The starting design was a 112-residue nanobody modelled against a DUF1330 domain-containing protein from Gordonia sp.

Target sequence: MELCCLIWATQGNAEGATEYEDEVLALLPDYGGEVVARAIGPGLDDMPHETQFLRLPDQQSLDAYLGDPRRLELNDQREELIERTIVYPVRVTGHR

Starting nanobody: EVQLVESGGGLVQAGGSLRLSCVASGIKKGRMDFAWYRQPPGNERDWVATIFGGIIQYADSVKGRFTVSRDNAKNTLYLQMNSLEPEDTATYYCWDHQHFIWGQGTLVTVSS

Predicted complex (target, then binder):
Amino acid sequence: MELCCLIWATQGNAEGATEYEDEVLALLPDYGGEVVARAIGPGLDDMPHETQFLRLPDQQSLDAYLGDPRRLELNDQREELIERTIVYPVRVTGHR
Amino acid sequence: EVQLVESGGGLVQAGGSLRLSCVASGIKKGRMDFAWYRQPPGNERDWVATIFGGIIQYADSVKGRFTVSRDNAKNTLYLQMNSLEPEDTATYYCWDHQHFIWGQGTLVTVSS
């Protein structure tokens, strides 16, 4: 399954949000997942600071990743750094 | 603590309509960035629709038949399901994008 993740950092915390995402995305391989592409932008106006395209085997793998104790340990940091998250299924296509 | 409670499921004939509700409690800011998912019998949960900000996106399989709306004053997300087909039989869940919280689900059975 392929997912699009849109992430808004809290005001003034774009760098910290990116560092948090670095940590949690590094856990994906343990669940058979991968980062297909990751775009980090300035987060102007209402645009997300990060757009991520992820690939995981199935919904069960996603649920396990989101419930990983290492992610749960970071929940206080996540609440401080991440204002908004949207996750939805997509089909990632190749471009040359 | 955020909690999500779905309701409105039941038995309906093919071609019929049904409206599901998801009531959220424990929301600090009143933001209703939620999704509807469904789990057909013996299958994984499938994405149905997402609402965030003023944008609503639908899975191709339900586009034109299902409508998502919300009432922020009641902390309630709705799924209006029209032109139901037996393939729509599933347990329907709402999901909080921010906290990764699932509701308990409500069963929809569509008979032919």
């Amino acid at each position: 399954m392929e997912l699009c993740c849109l992430i808004w950092a809290t005001q003034g915390n774009a760098e910290g949000a990116t560092e948090y995402e670095d940590e949690v995305l590094a856990l994906l391989p343990d669940y058979g997942g991968e980062v297909v592409a990751r775009a980090i932008g300035p987060g102007l106006d209402d645009m997300p600071h990060e757009t991520q395209f992820l690939r995981l085997p199935d919904q069960q793998s996603l649920d396990a990743y989101l419930g990983d104790p290492r992610r749960l340990e970071l929940n206080d940091q996540r609440e401080e750094l991440i204002e908004r998250t949207i996750v939805y299924p997509v089909r990632v296509t190749g471009h040359r | 603590e955020v909690q999500l409670v779905e309701s409105g499921g039941g038995l309906v004939q093919a071609g019929g309509s049904l409206r599901l509700s998801c009531v959220a409690s424990g929301i600090k800011k009143g933001r209703m960035d939620f999704a509807w998912y469904r789990q057909p019998p013996g299958n994984e949960r499938d994405w149905v629709a997402t609402i965030f900000g003023g944008i609503i996106q639908y899975a191709d399989s339900v586009k034109g038949r299902f409508t998502v709306s919300r009432d922020n004053a009641k902390n309630t997300l709705y799924l209006q399901m029209n032109s139901l087909e037996p393939e729509d039989t599933a347990t329907y869940y709402c999901w909080d994008h921010q906290h990764f919280i699932w509701g308990q689900g409500t069963l929809v059975t569509v008979s032919s």

All structures and outcomes here were predictions, untested by experiment. Numbering runs sequentially along each chain, not by an antibody scheme.

The nanobody lay along the target strand from Glu83 to Pro89. In CDR1, Arg31 and Asp33 formed salt bridges with target Glu83 and Arg84, respectively, while Phe52 of CDR2 rested on target Ile86. In CDR3, His97 and Gln98 hydrogen-bonded to the strand's backbone, Trp95 covered target Val87, and Phe100 reached the target's helical residues Leu66 and Arg78. From the framework, Arg45 paired with target Asp63 and Trp47 met target Pro89.

## Round 1: Gln98 and His99

Asparagine in place of Gln98 and serine in place of His99 left predicted affinity about the same. The shorter amide kept hydrogen bonds to target Arg78 and Thr85 but lost one to the backbone of target Ile82, which therefore seemed dispensable. Ser99 only grazed the target. The parent sequence was retained.

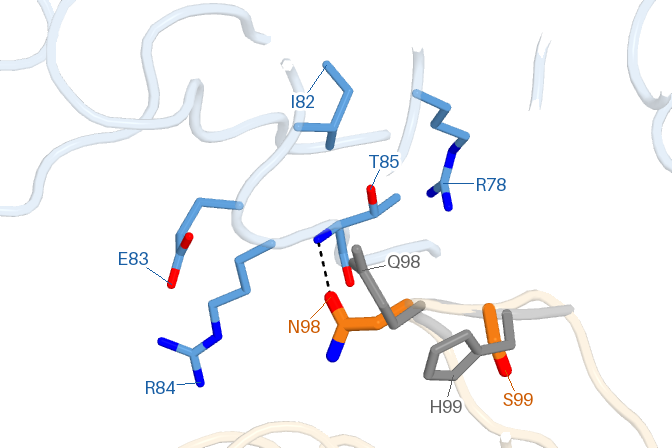
Asparagine in place of Gln98 and serine in place of His99 (old side chains gray, new orange), near target Arg78, Ile82 and Thr85 (blue). Only one of the repeated predictions is pictured each time, with dashes for its possible hydrogen bonds; the discussion ignores those that don't recur across predictions.

## Round 2: Phe52 and Gly53

With histidine in place of Phe52 and asparagine in place of Gly53, predicted affinity decreased sharply. A more polar ring may have suited target Ile86 poorly, but the variant could not be placed reliably, so its contacts were unknown. Neither mutation was kept.

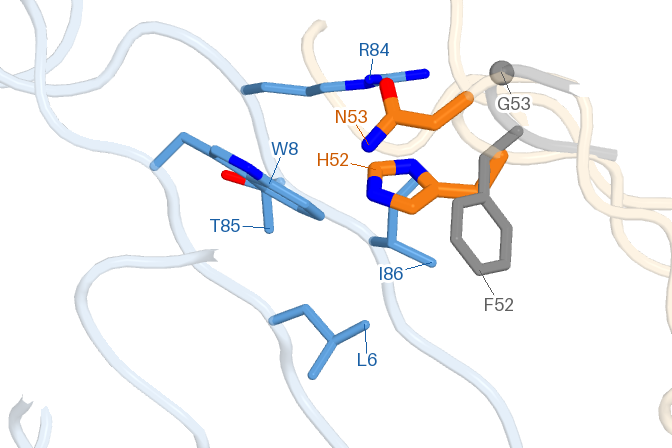
Histidine in place of Phe52 and asparagine in place of Gly53, overlaid on the parent pose near target Arg84 and Ile86.

## Round 3: His97 and Phe100

Phenylalanine in place of His97 and histidine in place of Phe100 were computed to be strongly unfavorable and were discarded. No dependable binding mode emerged. The exchange removed a polar group beside the backbone of target Val87 and introduced one beside nonpolar target Leu66; either could have mattered.

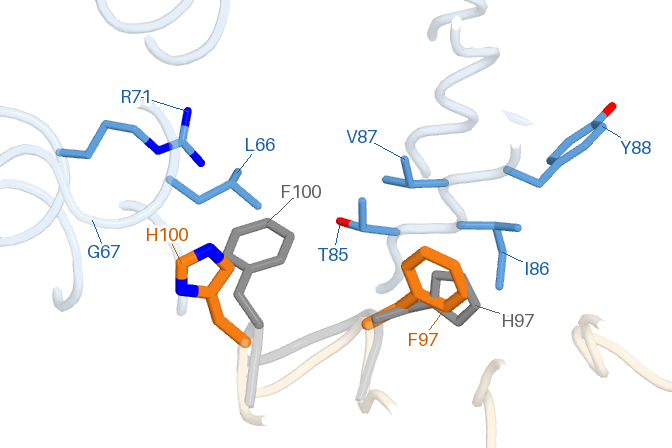
Phenylalanine in place of His97 and histidine in place of Phe100, overlaid on the parent pose near target Leu66 and Val87.

## Round 4: His97 and Phe100

Leucine in place of His97 with methionine in place of Phe100 greatly decreased predicted affinity, and the parent sequence stood. The variant's orientation was uncertain. Both newcomers were hydrophobic, suggesting that nonpolar bulk alone could not replace a hydrogen-bonding residue and a flat ring.

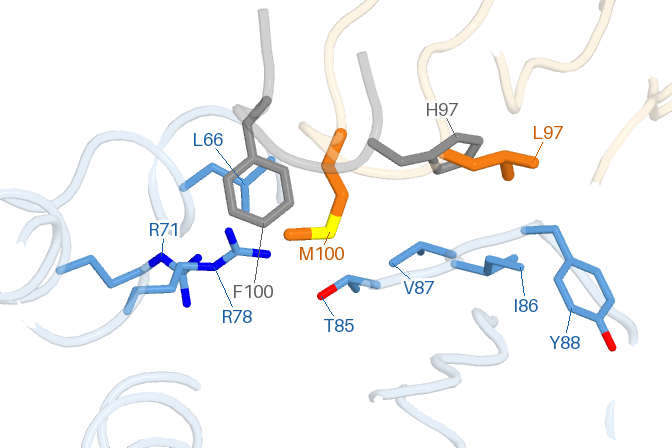
Leucine in place of His97 and methionine in place of Phe100, near target Leu66, Arg78 and Val87.

## Round 5: Gln57 and Gln98

Asparagine in place of Gln57 and leucine in place of Gln98 were computed to be highly unfavorable and were dropped. Gln57 had only brushed target Tyr88, whereas Gln98 had bonded to the target backbone, as a leucine side chain cannot. That loss was a plausible cause, though no trustworthy structure supported it.

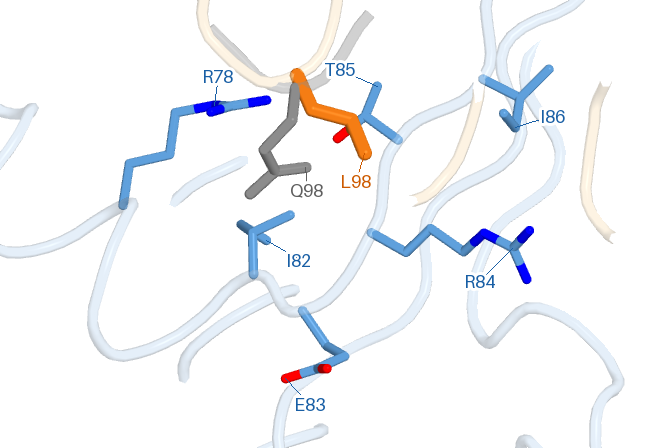
Leucine in place of Gln98, overlaid on the parent pose near target Arg78, Ile82 and Thr85.

## Round 6: Phe52 and Gly53

Leucine in place of Phe52 and tyrosine in place of Gly53 brought a large decrease in predicted affinity and were not retained. The binding geometry was unresolved. Losing the ring on target Ile86, or crowding target Arg84 with tyrosine, might have been responsible.

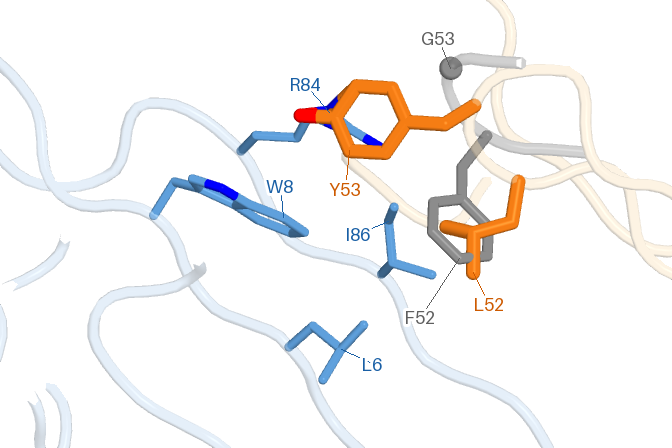
Leucine in place of Phe52 and tyrosine in place of Gly53, near target Arg84 and Ile86.

## Round 7: Thr50 and Phe100

With arginine in place of Thr50 and isoleucine in place of Phe100, predicted affinity decreased steeply. The variant had no reliable placement and was set aside. A long cation may have fitted badly where threonine had skimmed target Ile86 and Tyr88, and branched isoleucine may have replaced the ring poorly.

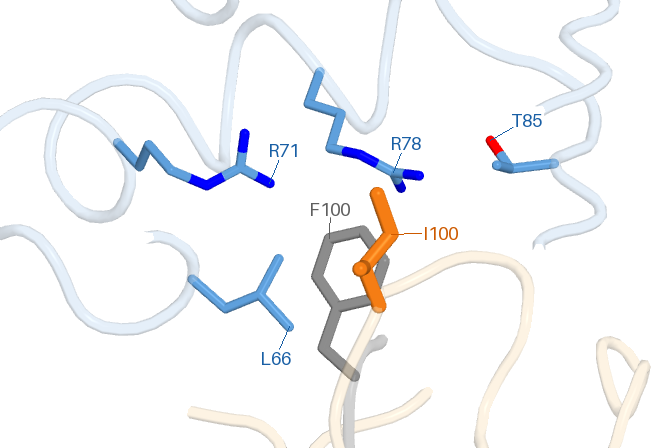
Isoleucine in place of Phe100, near target Leu66 and Arg78.

## Round 8: Phe52 and Phe100

Isoleucine in place of Phe52 and glutamate in place of Phe100 were computed to be very unfavorable, so the parent sequence remained. Two aromatic contacts were removed together. Glutamate might have paired with target Arg78, but a charge beside target Leu66 was probably costly; the modelled complex was too uncertain to tell.

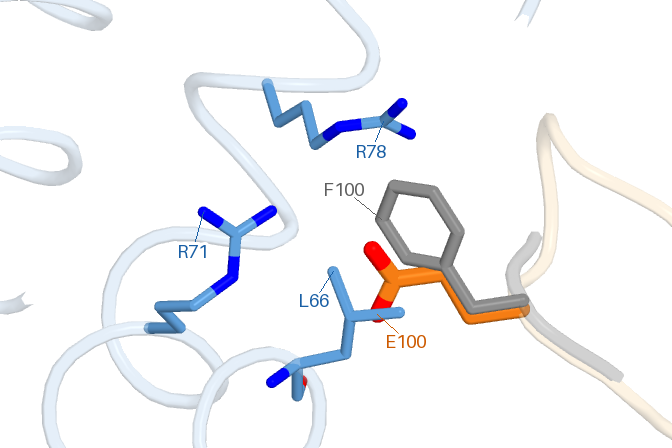
Glutamate in place of Phe100, overlaid on the parent pose near target Leu66, Arg71 and Arg78.

## Round 9: Phe52 and Phe100

Tryptophan in place of Phe52 and tyrosine in place of Phe100 were computed to be roughly neutral and were not adopted. Trp52 reached target Leu6 as well as Ile86. Tyr100 preserved the packing against target Leu66 and Arg78 and hydrogen-bonded to the latter. Both sites apparently tolerated large aromatics, although the added contacts brought no clear gain.

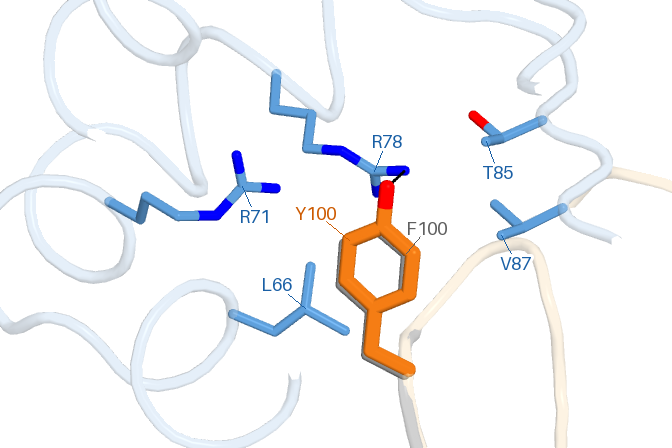
Tyrosine in place of Phe100, near target Leu66 and Arg78.

## Round 10: Arg31 and Gln57

Glycine in place of Arg31 and glutamate in place of Gln57 scarcely altered predicted affinity, and the parent sequence stayed. The salt bridge to target Glu83 disappeared, as did the faint contact with target Tyr88. In possible compensation, a like-charge approach to target Arg84 was relieved, and nanobody Lys29 engaged target Glu79, Ile82 and Glu83.

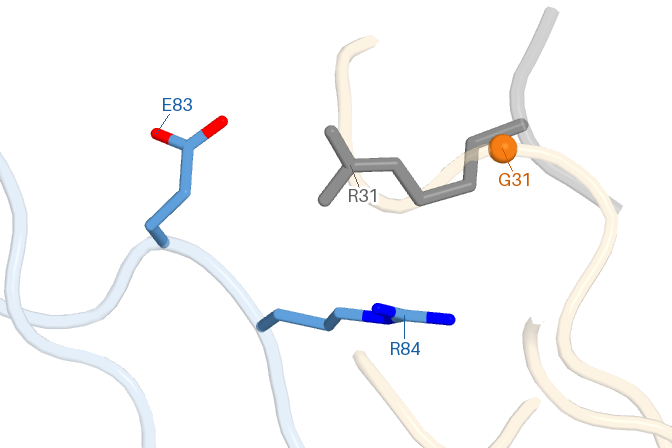
Glycine in place of Arg31, near target Glu83 and Arg84.

## Round 11: Gln98 and Phe100

Lysine in place of Gln98 with glycine in place of Phe100 decreased predicted affinity severely and was rejected. No credible arrangement was found. Glycine left no side chain to cover target Leu66, while lysine may have been repelled by target Arg78.

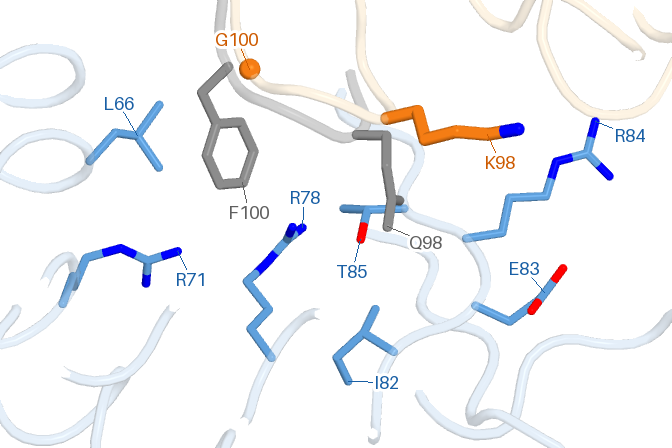
Lysine in place of Gln98 and glycine in place of Phe100, overlaid on the parent pose near target Leu66, Arg78 and Thr85.

## Round 12: Gln98 and Phe100

Glutamate in place of both Gln98 and Phe100 was computed to be strongly unfavorable and was abandoned. The new contacts could not be established. Nearby target arginines apparently did not make acids adequate substitutes for a hydrogen-bond donor and an aromatic ring.

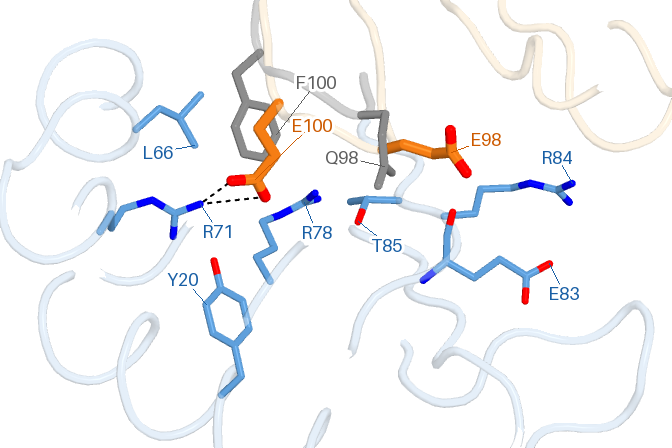
Glutamate in place of Gln98 and Phe100, near target Leu66, Arg71 and Arg78.

## Round 13: Gln57 and Gln98

With leucine in place of Gln57 and asparagine in place of Gln98, predicted affinity increased. Leu57 settled against the ring of target Tyr88, which glutamine had hardly reached, while Asn98 bonded as in round 1. That round's neutral result pointed to the new hydrophobic contact, although neither mutation was tried alone. Both entered the parent sequence.

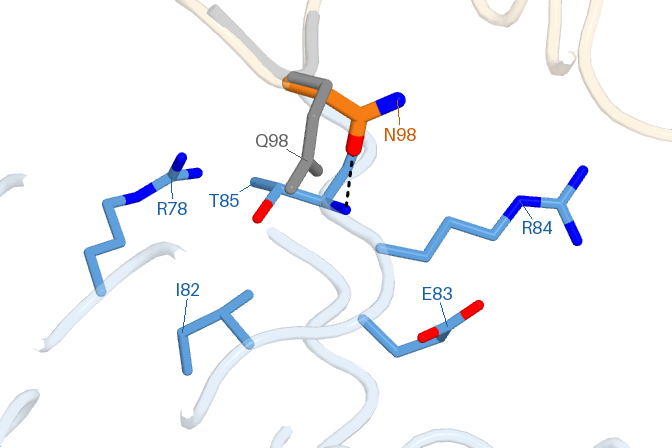
Asparagine in place of Gln98, near target Arg78, Ile82 and Thr85.

## Round 14: Gly53 and His99

Aspartate in place of Gly53 and serine in place of His99 were computed to be favorable and were carried forward. Asp53 formed a salt bridge with target Arg84. This probably outweighed the loss of a glancing contact between His99 and target Glu79, and of packing between nanobody Phe100 and target Thr85.

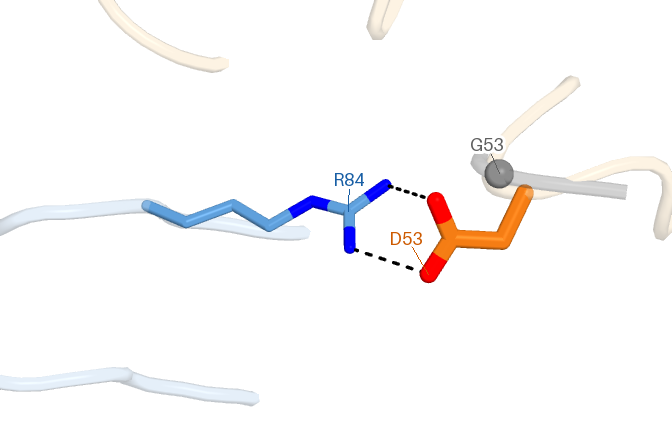
Aspartate in place of Gly53, near target Arg84.

## Round 15: Asp33 and His97

Glutamate in place of both Asp33 and His97 decreased predicted affinity and was not kept. Glu33 still paired with target Arg84, and Glu97 retained histidine's contacts with target Ile86 and Val87. Nanobody Lys29 lost its packing against target Glu83, while nanobody Phe100 regained target Thr85. These contacts did not clearly explain the decline.

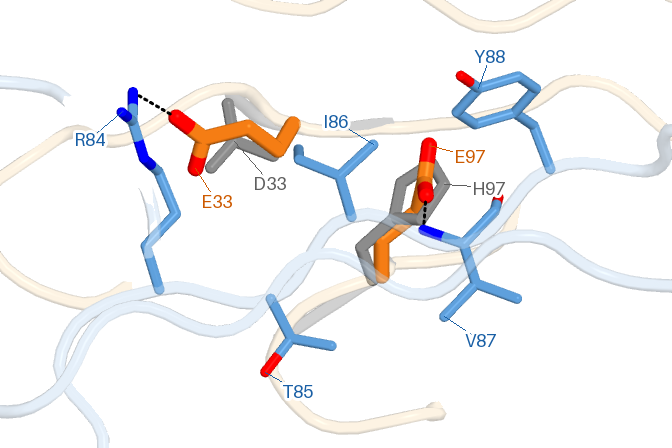
Glutamate in place of Asp33 and His97, near target Arg84, Ile86 and Val87.

## Round 16: Phe52 and His97

Tryptophan in place of Phe52 and threonine in place of His97 greatly increased predicted affinity and joined the parent sequence. The broad indole spanned target Arg84, Ile86 and Tyr88. Thr97 gave up histidine's contacts and hydrogen-bonded to the backbone of target Thr85, while nanobody Thr50 took over bonding to target Val87. Nanobody Phe100 again met target Thr85. Wider packing and rearranged hydrogen bonds may both have contributed.

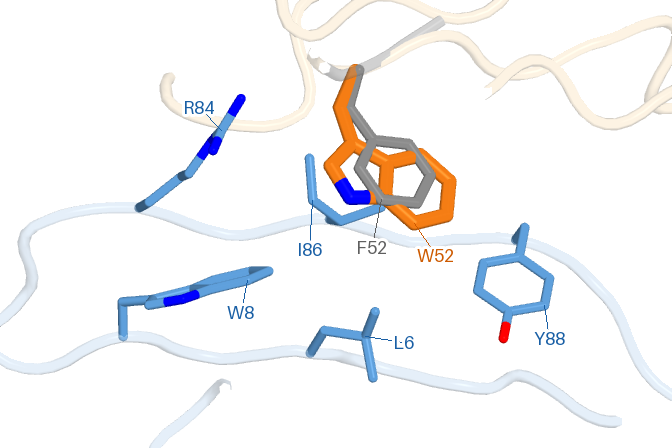
Tryptophan in place of Phe52, near target Arg84, Ile86 and Tyr88.

## What the predictions favored

The best design came from round 16, with predicted affinity far above that of the start. It carried Trp52, Asp53, Leu57, Thr97, Asn98 and Ser99.

Final nanobody: EVQLVESGGGLVQAGGSLRLSCVASGIKKGRMDFAWYRQPPGNERDWVATIWDGIILYADSVKGRFTVSRDNAKNTLYLQMNSLEPEDTATYYCWDTNSFIWGQGTLVTVSS

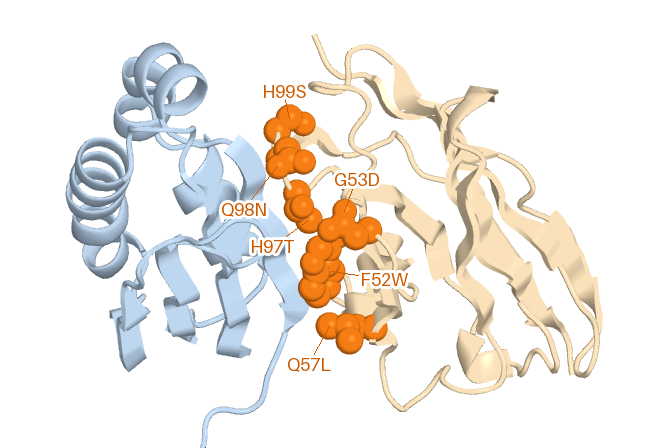
The final complex, with the target pale blue, the nanobody pale orange and side chains differing from the start as orange spheres.

The predictions favored a binder that engaged both the backbone and the side chains of the target strand. Small polar residues at binder positions 50, 97 and 98 bonded to the backbone of target Thr85 and Val87. A large aromatic at 52 and leucine at 57 covered target Ile86 and Tyr88, supported by nanobody Trp47 and Trp95. Aspartates at 33 and 53 paired with target Arg84, and basic residues at 29 and 31 with target Glu83, although Arg31 appeared replaceable. Against target Leu66 and Arg78, binder position 100 suited phenylalanine or tyrosine.

The mutations to avoid, judged only from pairs, were those that put smaller or nonaromatic residues at 52 or 100, or hydrophobic or charged residues at 97 or 98.